# Refining a minibinder against molybdopterin synthase

The target is the catalytic subunit of a bacterial molybdopterin synthase, and the starting design is a 64-residue minibinder. Every structure and binding effect described here is computed, not measured.

Target sequence: MDQVLVEIREGAIVRSQVLDCCGDPAHGAQAYFFGAVRDRNEGKFVRGVEYECYETLARKTLELIAKEAVANWGPIKVFVCHAKGYLQIGDVSVAIAVSSPHRAEAFEACRYVIEEIKKRAPIWKQEHYEDGKSEWIKGHTLCSHTRAIPWHHFVGRKIQPDGCGQNHA

Starting binder: QSKSEEEEEKKEKLEKALKALRAIMEFVEENADEMDDEELEKIVQKINELRNAVIKIFRKKKKQ

Structure prediction before any mutation:
Amino acid sequence: MDQVLVEIREGAIVRSQVLDCCGDPAHGAQAYFFGAVRDRNEGKFVRGVEYECYETLARKTLELIAKEAVANWGPIKVFVCHAKGYLQIGDVSVAIAVSSPHRAEAFEACRYVIEEIKKRAPIWKQEHYEDGKSEWIKGHTLCSHTRAIPWHHFVGRKIQPDGCGQNHA
Amino acid sequence: QSKSEEEEEKKEKLEKALKALRAIMEFVEENADEMDDEELEKIVQKINELRNAVIKIFRKKKKQ
């Protein structure tokens, strides 16, 4: 069975969906890493982050890194997902899931994958700063055409903002 | 020439360099099928390293 799966995803990653992307009856350990957009960078407040992703190259790089992890710590399963496009404060931009027979391999492989992504992947971010204005509108309520998103943090328990996610109907 | 004008000029030069690196990376992506994966990885890594180095030079002058 193929033990590597990689994705580039438009927009924020849904944490609960990542929890279903690894696992095996022979695997007693699962490790996860979620990288989220912070509200500050280098002492300045950030309004959001845009991820510029060279998707063909990024998929190849992510797949190579994950296969290296399998070679070093296998048998394991590795899922890697990175977001592209504009993300708001708190949105998950990168997610890694590793399942393995025992816990040491899960932690070590997960750490390896995120560190190598940061070194090697052609995924570039650009922070959008709050430009000297003290905006009292905070990141978790930032208004946009996708404002219906707040219901999505319950996706793992509830899928009933379907009306929100299917506004075209 | 003021400090603000020098900082704006340096920022403009930095953005121009980053735009050039972006164009090179786009070219590599468009032609990825004509190269093996090992060559692609080396090229991508070199472009990433150049980008980081250019940004670091901008920051280093800021510390002086």

The binder rests two helices against the target. Helix 1 lies along target Y54, T56 and L57, while helix 2 reaches target K60, L64, R120, P122 and W124. Each mutant is compared with the baseline, the best design so far. Mutated positions always belong to the binder.

## 1. F27→Y + E29→D + Q45→R

E29, in helix 1, packs against target Y54, T56 and L57 and hydrogen-bonds to the backbone there. F27 and Q45 make no lasting contact.

Predicted affinity falls, and the mutant has no reliable placement. The shorter aspartate may miss those backbone bonds, but its effect is not isolated.

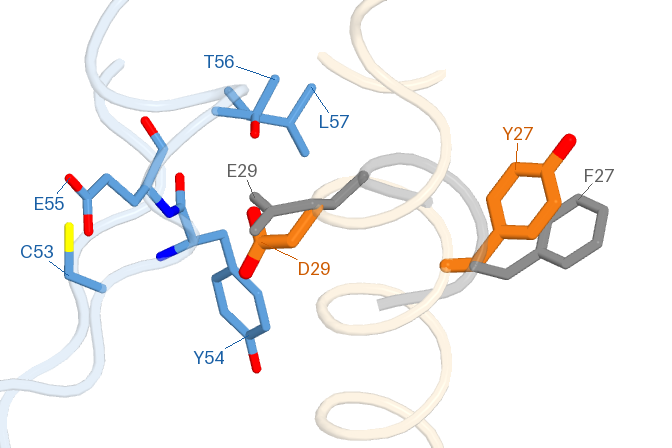
E29→D and F27→Y overlaid on the baseline pose near target Y54, T56 and L57, with old side chains gray, new ones orange and target residues blue. Only one of the repeated predictions is pictured each time, with dashes for its possible hydrogen bonds; the text goes by what most predictions agree on, which may be fewer bonds.

## 2. E41→H + V44→Y + I47→K

In helix 2, E41 touches target L64 and forms a salt bridge with R120. V44 meets target L57 and P122, and I47 meets W124.

Predicted affinity falls sharply, with no dependable pose. Losing the salt bridge, adding bulk or putting charge against a ring could each contribute.

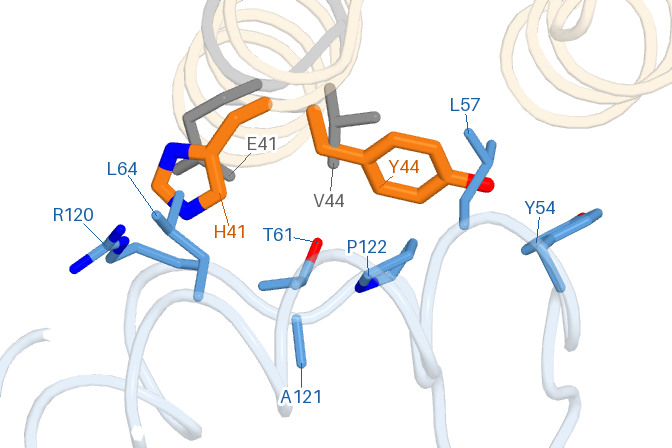
V44→Y and E41→H on the baseline pose near target L57, L64, R120 and P122.

## 3. E29→F

This mutation alone replaces the glutamate bonded to the backbone of target E55, T56 and L57.

The result is a large fall in predicted affinity and an uncertain placement. A phenyl ring cannot make those hydrogen bonds, which suggests the site needs a polar partner.

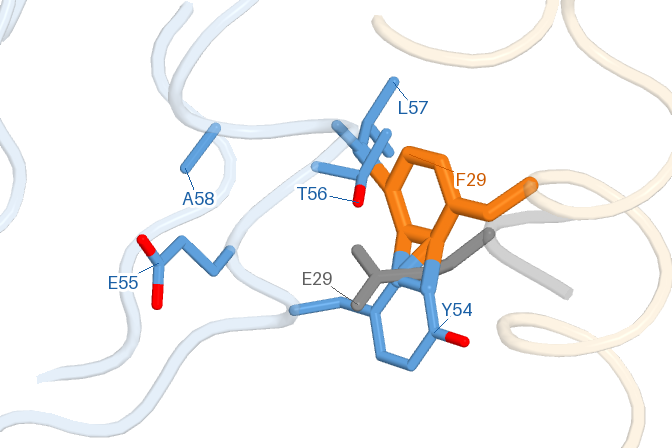
E29→F beside target Y54, E55, T56 and L57.

## 4. L21→N + R22→Y + R51→M

L21 grazes target W124, R51 packs against it, and R22 pairs with target E52.

Predicted affinity falls, and no clear pose emerges. Removing the salt bridge is one possible cause among several.

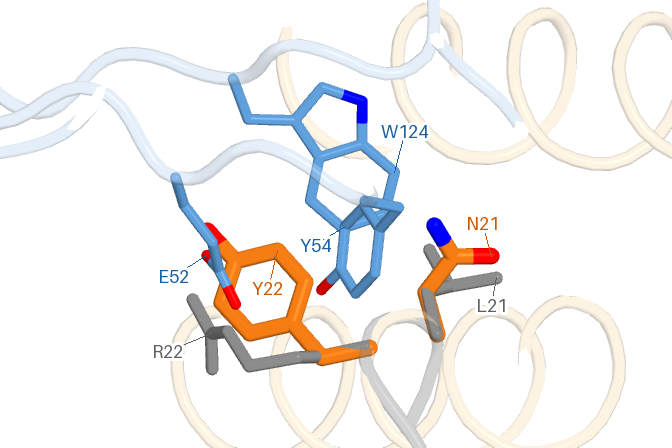
R22→Y and L21→N on the baseline pose near target E52, Y54 and W124.

## 5. R22→A + A32→K + N48→F

R22 pairs with target E52, and A32 lies at the edge of target T56, L57 and K60. N48 hydrogen-bonds to target W124 and the R120 backbone.

Predicted affinity falls, leaving the placement unresolved. Lost polar contacts may be responsible, as may a new lysine near target K60.

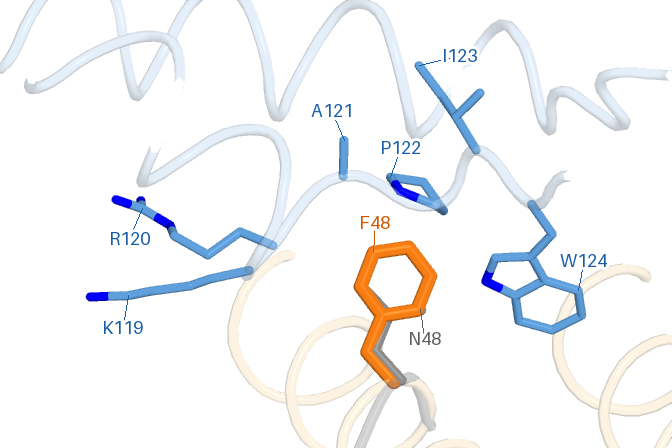
N48→F on the baseline pose near target R120, P122 and W124.

## 6. V44→A

V44 sits on helix 2 against target L57 and P122.

Trimming it makes predicted affinity fall steeply, and the pose becomes uncertain. In this arrangement, alanine probably leaves a nonpolar gap.

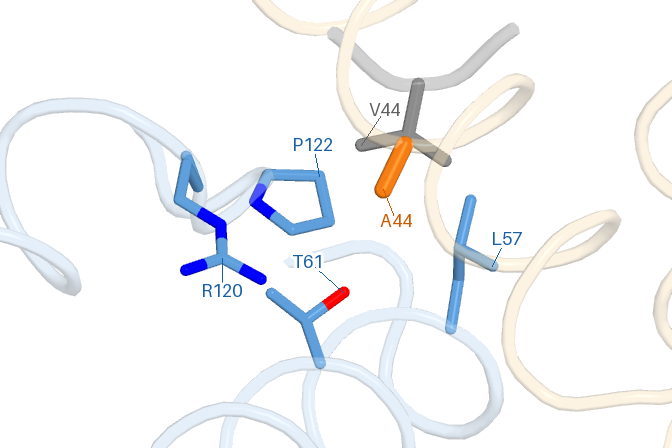
V44→A beside target L57 and P122.

## 7. M25→L + E29→Y + I47→P

M25 spans target Y54, L57, P122 and W124. E29 bonds to the target backbone, and I47 touches target W124.

Predicted affinity falls a long way, without a trustworthy pose. A ring at position 29 has already fared poorly, and a mid-helix proline may also distort helix 2.

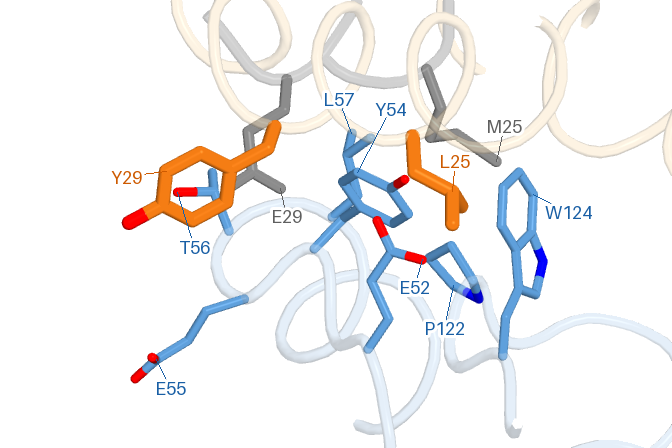
E29→Y and M25→L on the baseline pose near target Y54, L57 and W124.

## 8. E29→D + I47→V + R51→W

E29 holds the backbone of target E55 through L57, while I47 and R51 both lean on target W124.

Predicted affinity rises greatly, and this mutant becomes the baseline. The binder shifts, and D29 hydrogen-bonds to target Y54. V47 meets target L57, W124 and W151, while W51 lies against W124, I149, P150, W151 and F154. Binder L18 gains target F154 and L21 gains W151 and V155, although R22 loses its salt bridge.

The broad indole plausibly suits this aromatic patch, but credit belongs to the combination. E29→D also appears in mutant 1, so context evidently matters.

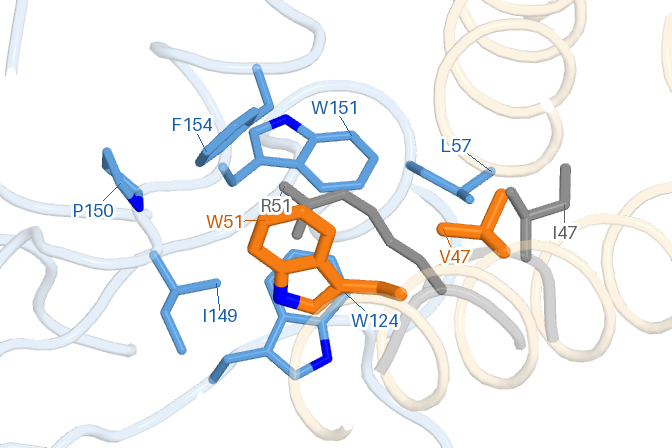
R51→W and I47→V near target W124, W151 and F154, with the old binder overlaid on the new pose.

## 9. L14→Y

L14, in helix 1, has no persistent target contact.

Predicted affinity falls. The tyrosine only brushes target I149. Binder M25 gains target F154, but L21 loses target W151 and V155, and V47 loses W151. The larger ring may disturb nearby packing.

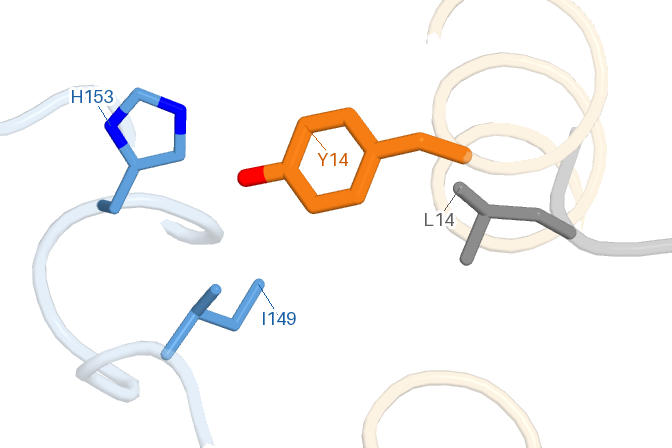
L14→Y near target I149 and H153.

## 10. L21→Q + D37→N + F58→Y

L21 rests on target W151 and V155, D37 on target L64, and F58 on target I149 and F154.

A large fall in predicted affinity accompanies a shifted pose. Q21 keeps its neighbors, adds target F154 and bonds to the W151 backbone, and N37 stays on target L64. Y58 loses its packing and merely skims target R147. Added polarity may suit this hydrophobic patch poorly.

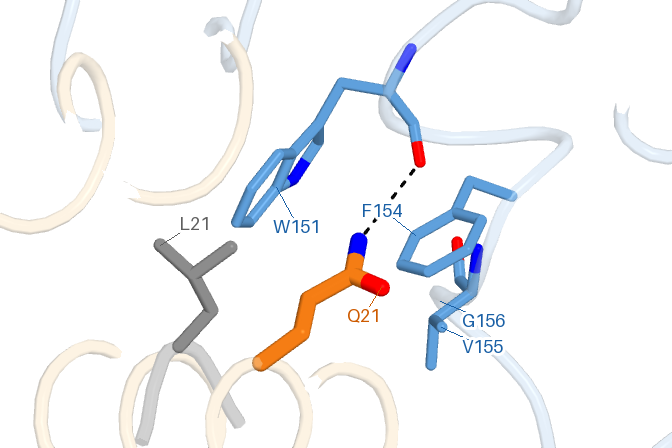
L21→Q beside target W151, F154 and V155.

## 11. D29→V

D29 hydrogen-bonds to target Y54.

With valine, predicted affinity falls sharply and no convincing pose remains. Like phenylalanine earlier, valine offers no side-chain hydrogen bond, the likely problem.

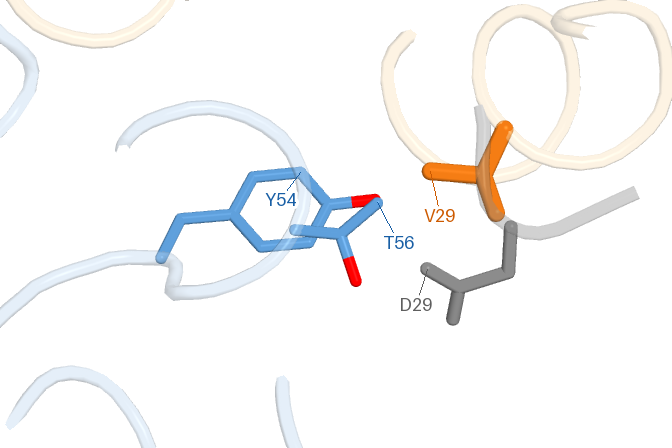
D29→V on the baseline pose near target Y54 and T56.

## 12. D33→E + E41→L + R59→I

D33 is just within reach of target K60. E41 touches target L64 and pairs with R120, close to the like-charged E68. R59 has no regular partner.

Predicted affinity falls markedly. E33 and I59 gain nothing, L41 keeps only target L64, and binder I55 loses target I149. The missing salt bridge may contribute, but the contacts do not clearly explain so large a fall.

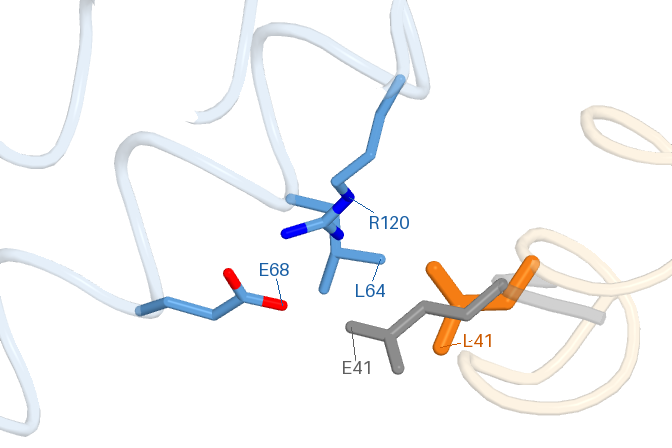
E41→L near target L64, E68 and R120.

## 13. L40→F + V47→Y + I55→L

Along helix 2, L40 contacts target L57, K60 and L64, V47 contacts L57, W124 and W151, and I55 contacts I149.

Predicted affinity falls heavily, and the binder cannot be placed reliably. The added rings may crowd sites fitted to smaller side chains.

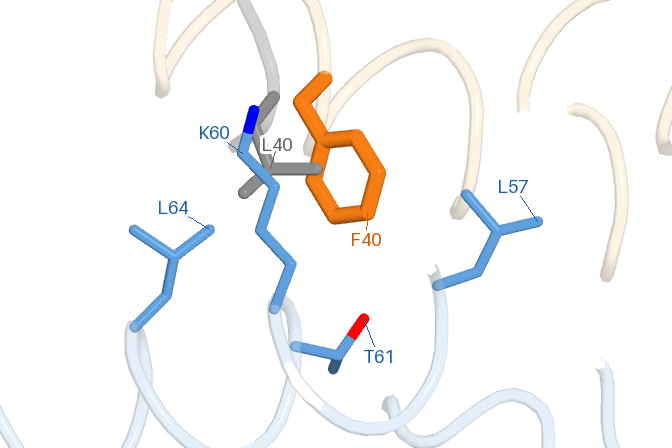
L40→F near target L57, K60 and L64.

## 14. D37→W + V54→Y + F58→M

D37 touches target L64. Binder V54 grazes target I149, and F58 packs against target I149 and F154.

Predicted affinity falls substantially, with the pose in doubt. Either new bulk or the loss of F58's ring could be the cause.

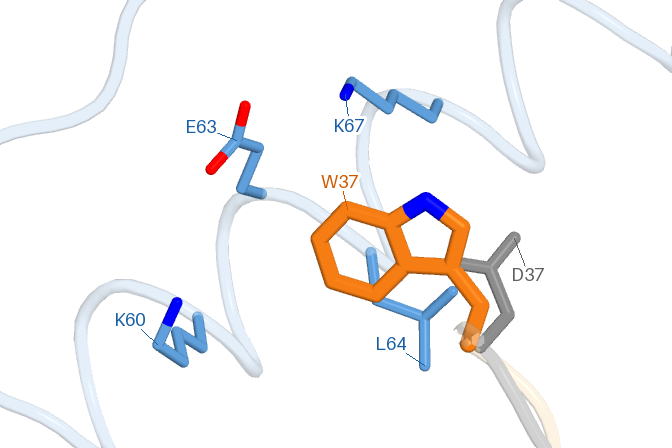
D37→W near target K60, L64 and K67.

## 15. A32→I

A32, late in helix 1, contacts target K60.

Predicted affinity rises, making this the baseline. I32 keeps target K60 and adds T56, probably covering nonpolar parts of both that alanine leaves exposed. The gain comes even though V47 loses target W151, and W51 and I55 lose target I149.

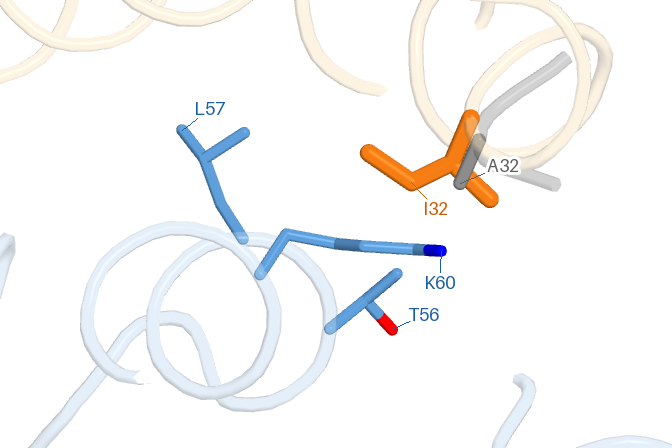
A32→I beside target T56, L57 and K60.

## 16. L18→A

L18, in helix 1, lies against target F154.

Predicted affinity is essentially unchanged, so the baseline keeps leucine. A18 still touches target F154, while binder L14, R22 and V47 gain target F154, V155 and W151, respectively. These contacts may offset the smaller side chain.

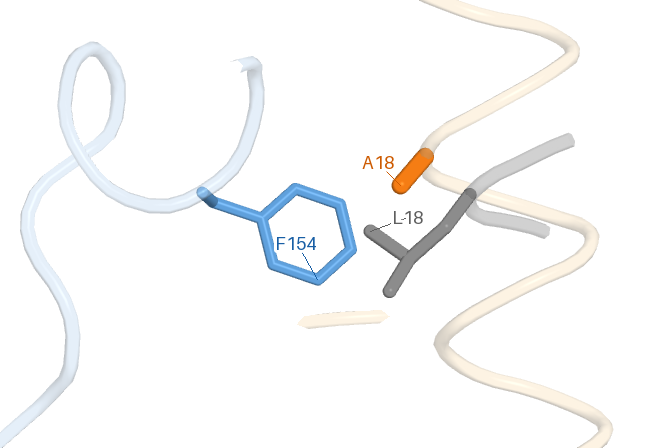
L18→A beside target F154.

## 17. D37→P + E41→T + V44→A

D37 and E41 touch target L64, with E41 also lying between the attractive R120 and repulsive E68. V44 contacts target L57.

Predicted affinity rises, and all three mutations are kept. The pose shifts, with P37 on target L64, A44 on L57, and T41 only brushing L64 and R120. Binder D33 gains a salt bridge to target K60 and N48 a hydrogen bond to target W124, while L40 loses target L64.

Proline often suits the start of a helix, and smaller side chains may let helix 2 settle differently. V44→A alone lowers predicted affinity in mutant 6, so its effect seems to depend on pose and neighbors.

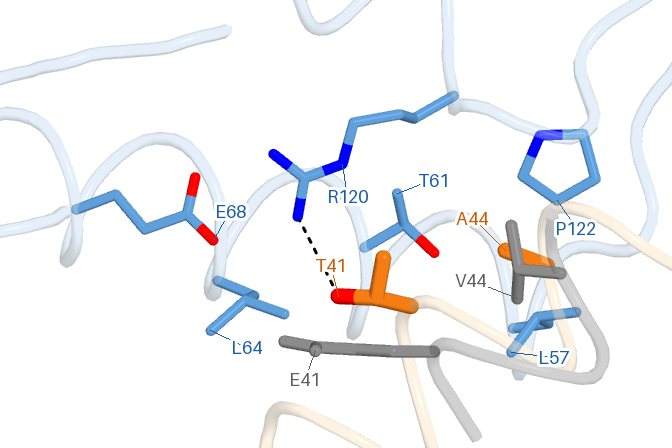
V44→A and E41→T near target L57, L64, E68 and R120.

## What this target wants

Mutant 17 is the best design, with a confidently modelled interface and predicted affinity far above the start. It carries E29→D + A32→I + D37→P + E41→T + V44→A + I47→V + R51→W.

Final binder: QSKSEEEEEKKEKLEKALKALRAIMEFVDENIDEMDPEELTKIAQKVNELWNAVIKIFRKKKKQ

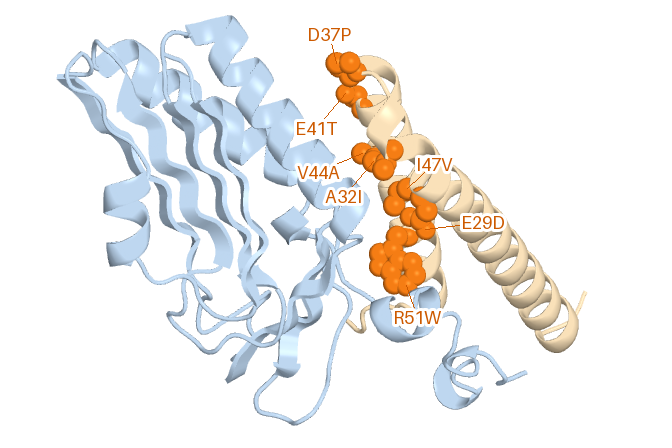
The final complex, with the target pale blue, the binder pale orange and changed side chains as orange spheres.

The predictions favor hydrophobic coverage of target W124, W151 and F154, shared among binder W51, V47, L21 and M25, with F58 on target I149. Near target L57 they favor compact nonpolar residues at binder positions 44 and 47, and beside target T56 and K60, isoleucine at 32. Binder position 18 tolerates leucine or alanine.

Polar contacts frame this packing: binder D29 with target Y54, D33 with target K60, and N48 with target W124 and the R120 backbone.

The predictions disfavor a nonpolar residue at binder position 29 and tyrosine at 14. Less certainly, since these changes come in groups, they argue against rings at 40, 44 and 47, polar residues at 21, and lysine or proline at 47.